The target was a transporter substrate-binding domain-containing protein from Micrococcales.

Target sequence: MFVGACENEPWTAIGADGSVRGTEAGLIQKFAASIDATIRWEAAAMSDLVTMMKNNELDLVIGGLTDDTPWSDRISPTRPYQEAPDLDGSMKKMVIGVRPGENALQVSLERFLAEDAGEL

Starting sequence of the 66-residue minibinder: MAKRKRSPALLEEEEEMLREFMRYEIINKGTKYTTEQWVKLVYKNFYGSFSKEEIERQVLEFLAQQ

Co-folded model of the target and the binder:
């Protein structure tokens, strides 16, 4: 399973060795384990990850995406799995990006997120 | 690992993505963020293709049009 990660603490943090940590990395690691999948990480800026997704090089993208993401015509956002405060004190709803057309993967991930983080 | 050189077509695509990104975010969020916060947000999304100085310049120019 190919997963793109863009640095955006606390959701994702990219180590100097290319390791991926943070809230969303932990969720994806648990999801991958639940389906016996191995993760292949790709750390890059979101614009580069979106281009890789267009070229079918990624299955998932993480990096603090929200349900109002400007990337929604290039990635398929999940249902929100969590709410968090934004910089202005308003609430934002956090999502995971899925490769468009991967409906079985998206359904499986959304079911996992609902069980692990609860329904919003 | 060999570095990929960016073609003129790839650079044009990245510039178009940047302009579309700024248009969407600024139209929808307006003055929600400070200028410094806008620069950080845009740079987080595009640092693979643009320097921080280029992002800062483009954000300032775009905001001045508002």
């Amino acid at each position: 399973m190919f997963v793109g990660a863009c640095e955006n603490e606390p959701w994702t943090a990219i180590g100097a060795d290319g390791s991926v940590r943070g809230t969303e990395a932990g969720l994806i690691q648990k999801f991958a384990a639940s389906i016996d999948a191995t993760i292949r990480w790709e750390a890059a800026a979101m614009s580069d990850l979106v281009t890789m997704m267009k070229n079918n090089e990624l299955d998932l993208v993480i990096g603090g995406l929200t349900d109002d993401t400007p990337w929604s015509d290039r990635i398929s956002p999940t249902r929100p799995y969590q709410e968090a405060p934004d910089l202005d004190g308003s609430m934002k709803k956090m999502v995971i990006g899925v490769r468009p057309g991967e409906n079985a993967l998206q359904v499986s991930l959304e079911r996992f997120l609902a069980e692990d983080a609860g329904e919003l | 690992m060999a570095k990929r050189k960016r073609s003129p077509a790839l650079l044009e695509e990245e510039e178009e993505m940047l302009r579309e990104f700024m248009r969407y975010e600024i139209i929808n969020k307006g003055t929600k963020y400070t200028t410094e916060q806008w620069v950080k947000l845009v740079y987080k999304n595009f640092y693979g293709s643009f320097s921080k100085e280029e992002i800062e310049r483009q954000v300032l120019e775009f905001l001045a049009q508002q």

Every structure and binding outcome described here was predicted by computation rather than measured.

The binder was first modified through E25A, and its predicted affinity held steady. Binder E25, in helix 1, had rested against target P70, which alanine only grazed. Elsewhere, binder K29 gained a salt bridge to target D86, possibly offsetting the lost packing. The starting sequence remained the reference, meaning the best design so far and the one on which each replacement was made.

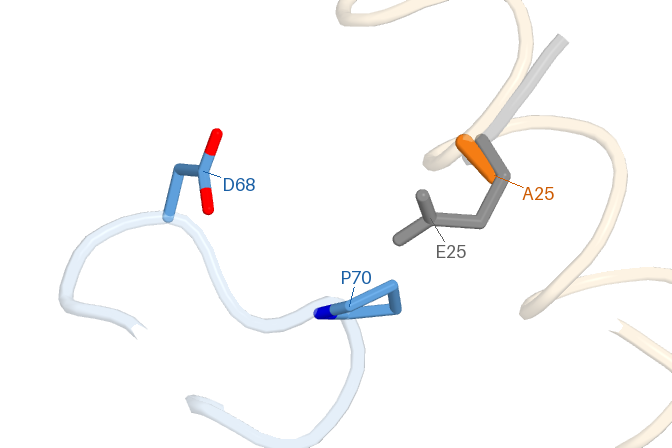
E25A is shown with target D68 and P70, with the old side chain in gray, the new one in orange and target residues in blue. Only one of the repeated predictions is pictured each time, with dashes for its possible hydrogen bonds; some don't hold up in repeat predictions, and the text doesn't count them.

The replacement E14Q was predicted to strengthen binding greatly. Binder E14, in helix 1, had placed its negative charge close to that of target D48. Glutamine lay against target S47 and formed hydrogen bonds to its backbone and side chain, as well as to target T51. A neutral amide of similar length probably relieved the repulsion while supplying a hydrogen bond donor. This design became the reference.

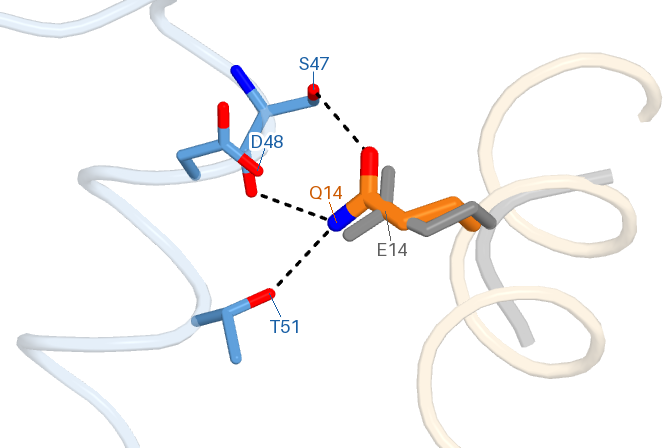
E14Q is shown with target S47, D48 and T51.

With R6E, the modelled complex stayed about as stable as before. Binder R6, in a loop near the N-terminus, had formed a salt bridge with target D48, whereas glutamate found no lasting partner. The bridge therefore appeared dispensable in this setting. The replacement was not kept.

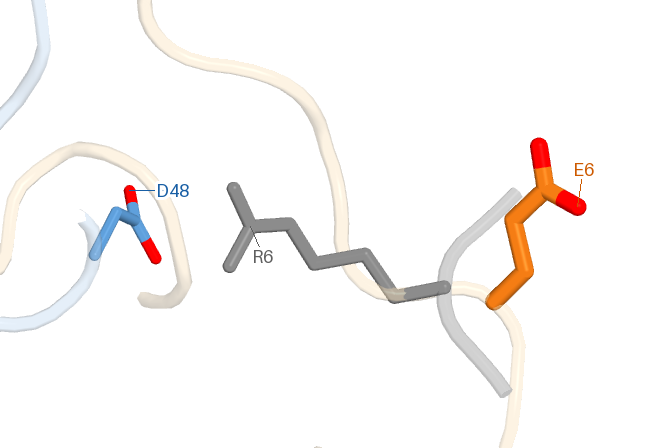
R6E is shown with target D48.

When Y24H was modelled, it came out level with the reference. Tyrosine and histidine both packed against target P70 from helix 1, which suggested that the smaller aromatic ring covered the proline adequately. The reference kept tyrosine.

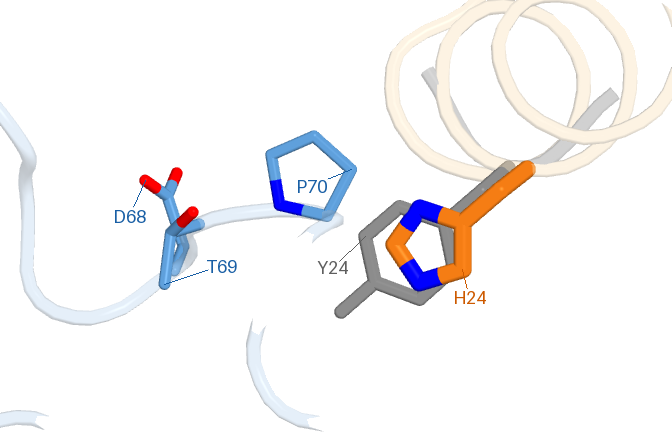
Y24H is shown with target D68, T69 and P70.

Introducing E25K into the binder decreased its predicted affinity. Lysine exchanged the packing against target P70 for a salt bridge to target D68, while binder K29 lost its own bridge to that aspartate. Binder M17 also lost contact with target R74, and binder N45 its hydrogen bond to target W71, although binder Y33 and N45 gained packing against target D88 and M46, respectively. The new lysine may simply have displaced an existing partner while unsettling its neighbors.

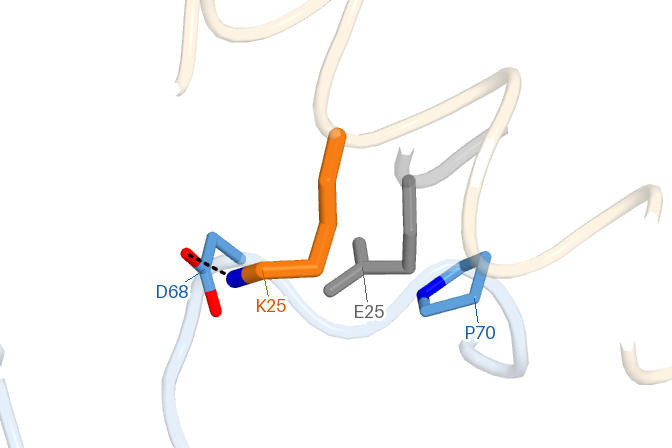
E25K is shown with target D68 and P70.

Against the target, the E25N form was predicted to perform worse than the reference. Asparagine scarcely reached target P70, while binder N45 gained contact with target M46. Alanine had given up the same proline packing without penalty, albeit in the starting design, so the contacts did not fully explain this result. Glutamate was retained.

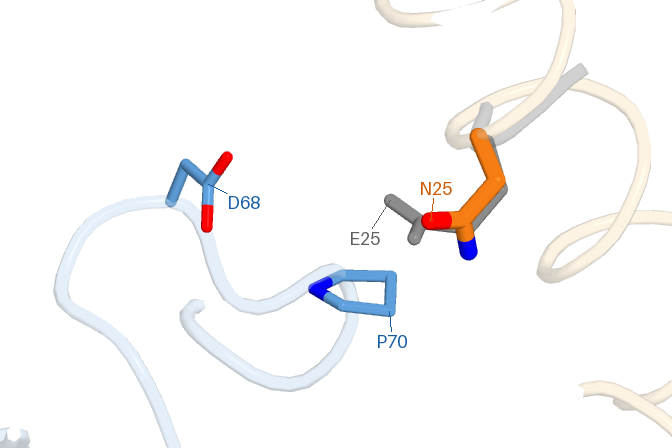
E25N is shown with target D68 and P70.

The binder was next modified through M22I, and its computed affinity held steady. Neither side chain at this helix 1 position engaged the target consistently. Binder M17 lost its packing against target R74 at no evident cost, and the reference was unchanged.

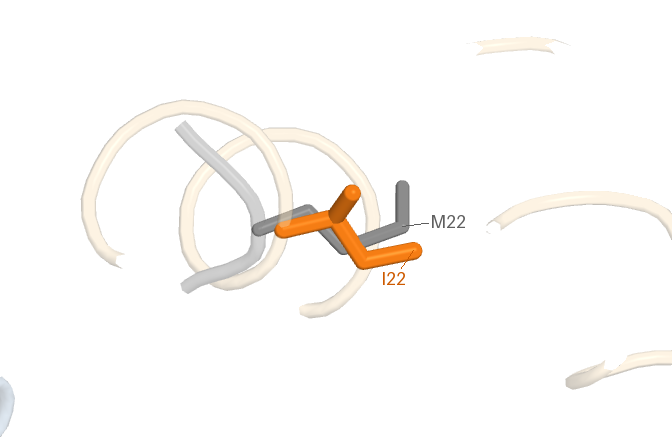
M22I is shown, with no target residue close enough to be drawn.

The replacement K44R was expected to strengthen binding. Binder K44, in helix 2, had packed against target N8 and formed a hydrogen bond with it. Arginine gave up the bond but lay against both target C6 and N8, and binder N45 gained packing against target M46. The longer side chain, with its flat guanidinium group, probably covered this target loop more fully. The design, now carrying E14Q+K44R, became the reference.

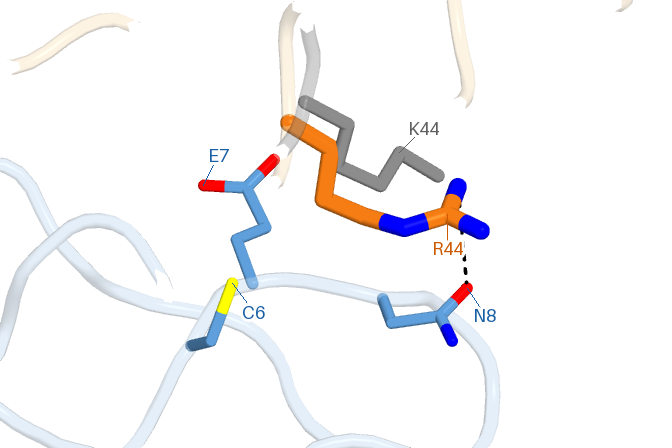
K44R is shown with target C6, E7 and N8.

Owing to R6Y, the modelled complex weakened. Tyrosine made no persistent contact in place of the salt bridge to target D48, and binder Y33 lost its packing against target D86. Because R6E had removed the same bridge from an earlier reference without harm, that loss alone was an unlikely explanation. Arginine stayed.

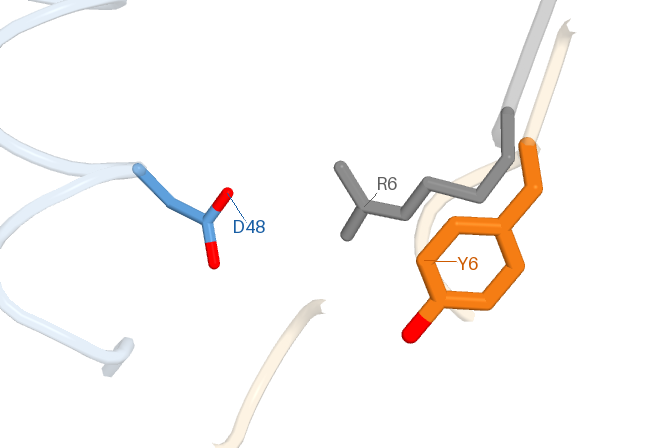
R6Y is shown with target D48.

When Q14N was modelled, it came out behind the reference. Binder Q14 had formed a hydrogen bond to target S47, whereas asparagine held no stable contact. Asparagine carries the same amide on a side chain one methylene shorter, so reach appeared to matter here in addition to the absence of negative charge.

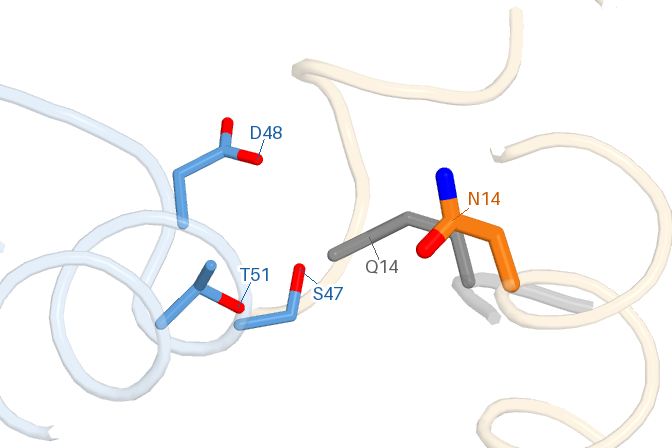
Q14N is shown with target S47, D48 and T51.

Introducing K32N into the binder left its predicted affinity essentially unchanged. In the reference, this loop lysine only brushed target D88, and the asparagine formed a hydrogen bond to that residue through its own backbone. The added bond brought no evident advantage, and the replacement was not carried forward.

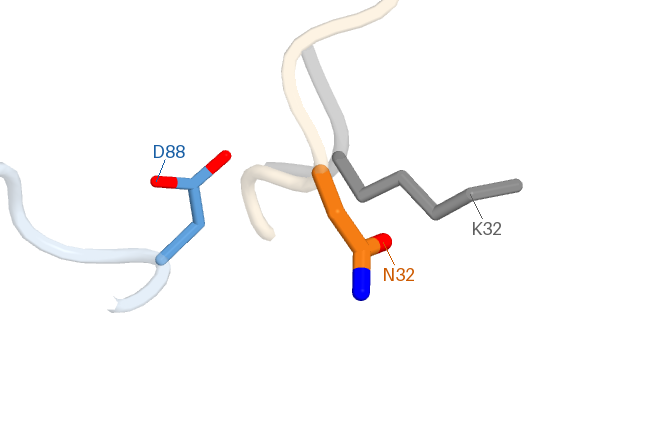
K32N is shown with target D88.

Against the target, the Y47F form was computed to perform far worse than the reference. Binder Y47, in the loop after helix 2, had packed against target A44 and A45 and formed a hydrogen bond to the A45 backbone. Phenylalanine preserved the packing but lacked the hydroxyl needed for the bond. The salt bridge from binder R6 to target D48 and the hydrogen bond from binder Q14 to target S47 also disappeared, suggesting that the hydroxyl helped position a wider part of the interface.

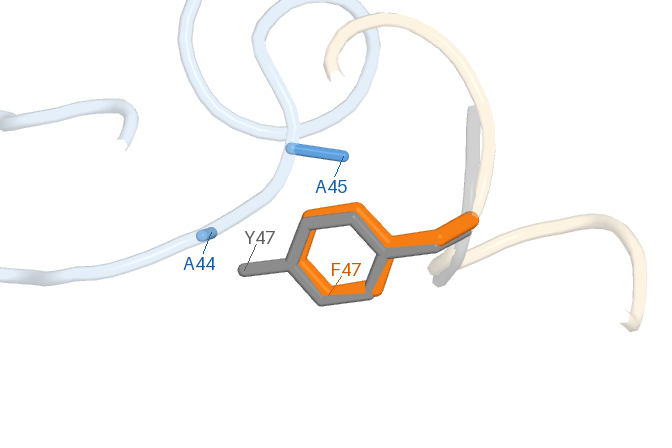
Y47F is shown with target A44 and A45.

The binder was then modified through Y24W, and its predicted affinity fell. In this reference, binder Y24 both covered target P70 and formed a hydrogen bond to the backbone of target D68. Tryptophan kept only the packing, and binder R6 and Q14 lost their respective bonds to target D48 and S47. Histidine had been tolerated, though in a reference without the D68 backbone bond, so either the bulk of the indole or the loss of that bond could have been responsible.

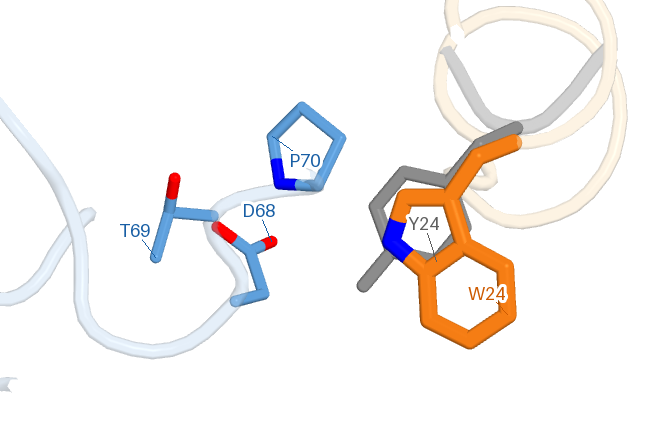
Y24W is shown with target D68, T69 and P70.

The replacement N45V was predicted to weaken binding severely. Binder N45, in helix 2, had packed against target M46 and W71, formed a hydrogen bond to W71, and bonded through its backbone to both the backbone and side chain of target S47. The valine design could not be placed reliably on the target, so its contacts were unknown. Valine lacks the amide and branches close to the backbone, and either feature might have disrupted this network.

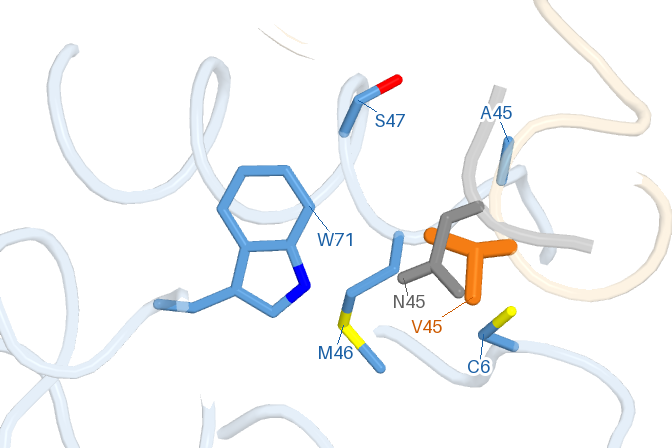
N45V is shown laid onto the earlier design's pose, with target C6, A45, M46, S47 and W71.

Owing to R44S, the modelled complex weakened. Where arginine had lain against target C6 and N8, serine made only glancing contact with target C6, A45 and M46. Binder Y24 lost its hydrogen bond to target D68, and binder K29 its packing there. New salt bridges from binder K32 to target D86 and D88 did not compensate. Taken with K44R, the result suggested that this position benefited from a long side chain.

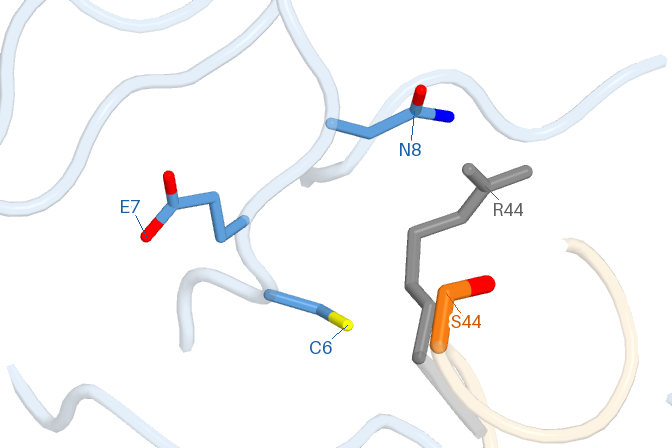
R44S is shown with target C6, E7 and N8.

When G48S was modelled, it came out behind the reference. Binder G48, in the loop after helix 2, had hardly met the target, whereas serine formed hydrogen bonds to target D48 and the backbone of target A45. Binder K32 and Q37 also gained contacts along target D86 to D88. However, binder R44 lost its packing against target C6, and binder Y24 and K29 lost contacts with target D68. Making room for a side chain may have shifted the binder, costing more than the new bonds repaid.

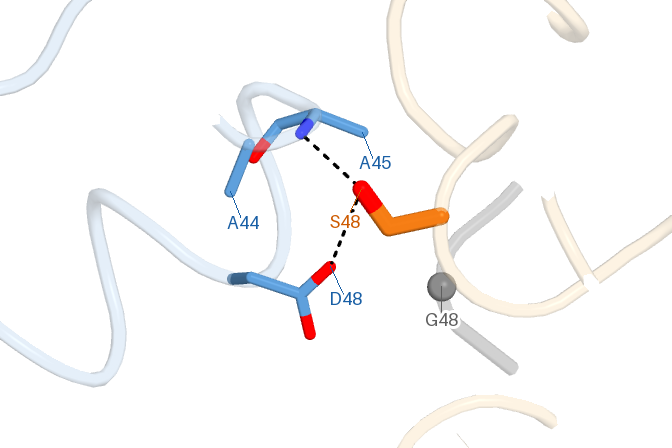
G48S is shown with target A44, A45 and D48.

The best design overall carried E14Q+K44R. It was predicted to bind far better than the starting design, and its interface was modelled with confidence.

Final sequence: MAKRKRSPALLEEQEEMLREFMRYEIINKGTKYTTEQWVKLVYRNFYGSFSKEEIERQVLEFLAQQ

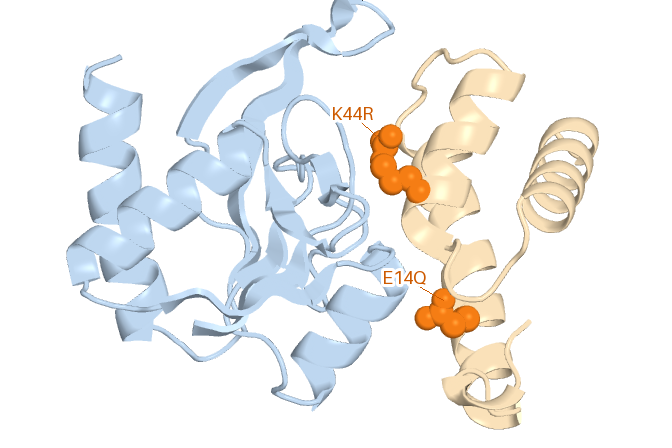
The whole final complex is shown with the target in pale blue, the binder in pale orange and the side chains of E14Q+K44R as orange spheres.

Overall, the predictions favored a binder anchored on target A44 to S47 and on target P70 and W71. Binder N45 and Y47 were the most sensitive positions tested, apparently needing an amide and a hydroxyl-bearing ring, respectively. Binder position 14 was best served by a neutral amide long enough to reach target S47, position 44 by arginine lying along target C6 and N8, and position 24 by a modest aromatic ring against target P70. Binder M17, F21 and F46 packed around target W71, and binder Y33 and Q37 against target L87, but none of these was varied.

The predictions argued against a negative charge or a shorter amide at binder position 14, tyrosine at 6, tryptophan at 24, lysine or asparagine at 25, valine at 45, phenylalanine at 47, and serine at 44 or in place of G48. They also disfavored new salt bridges and hydrogen bonds that came at the expense of established contacts elsewhere in the interface.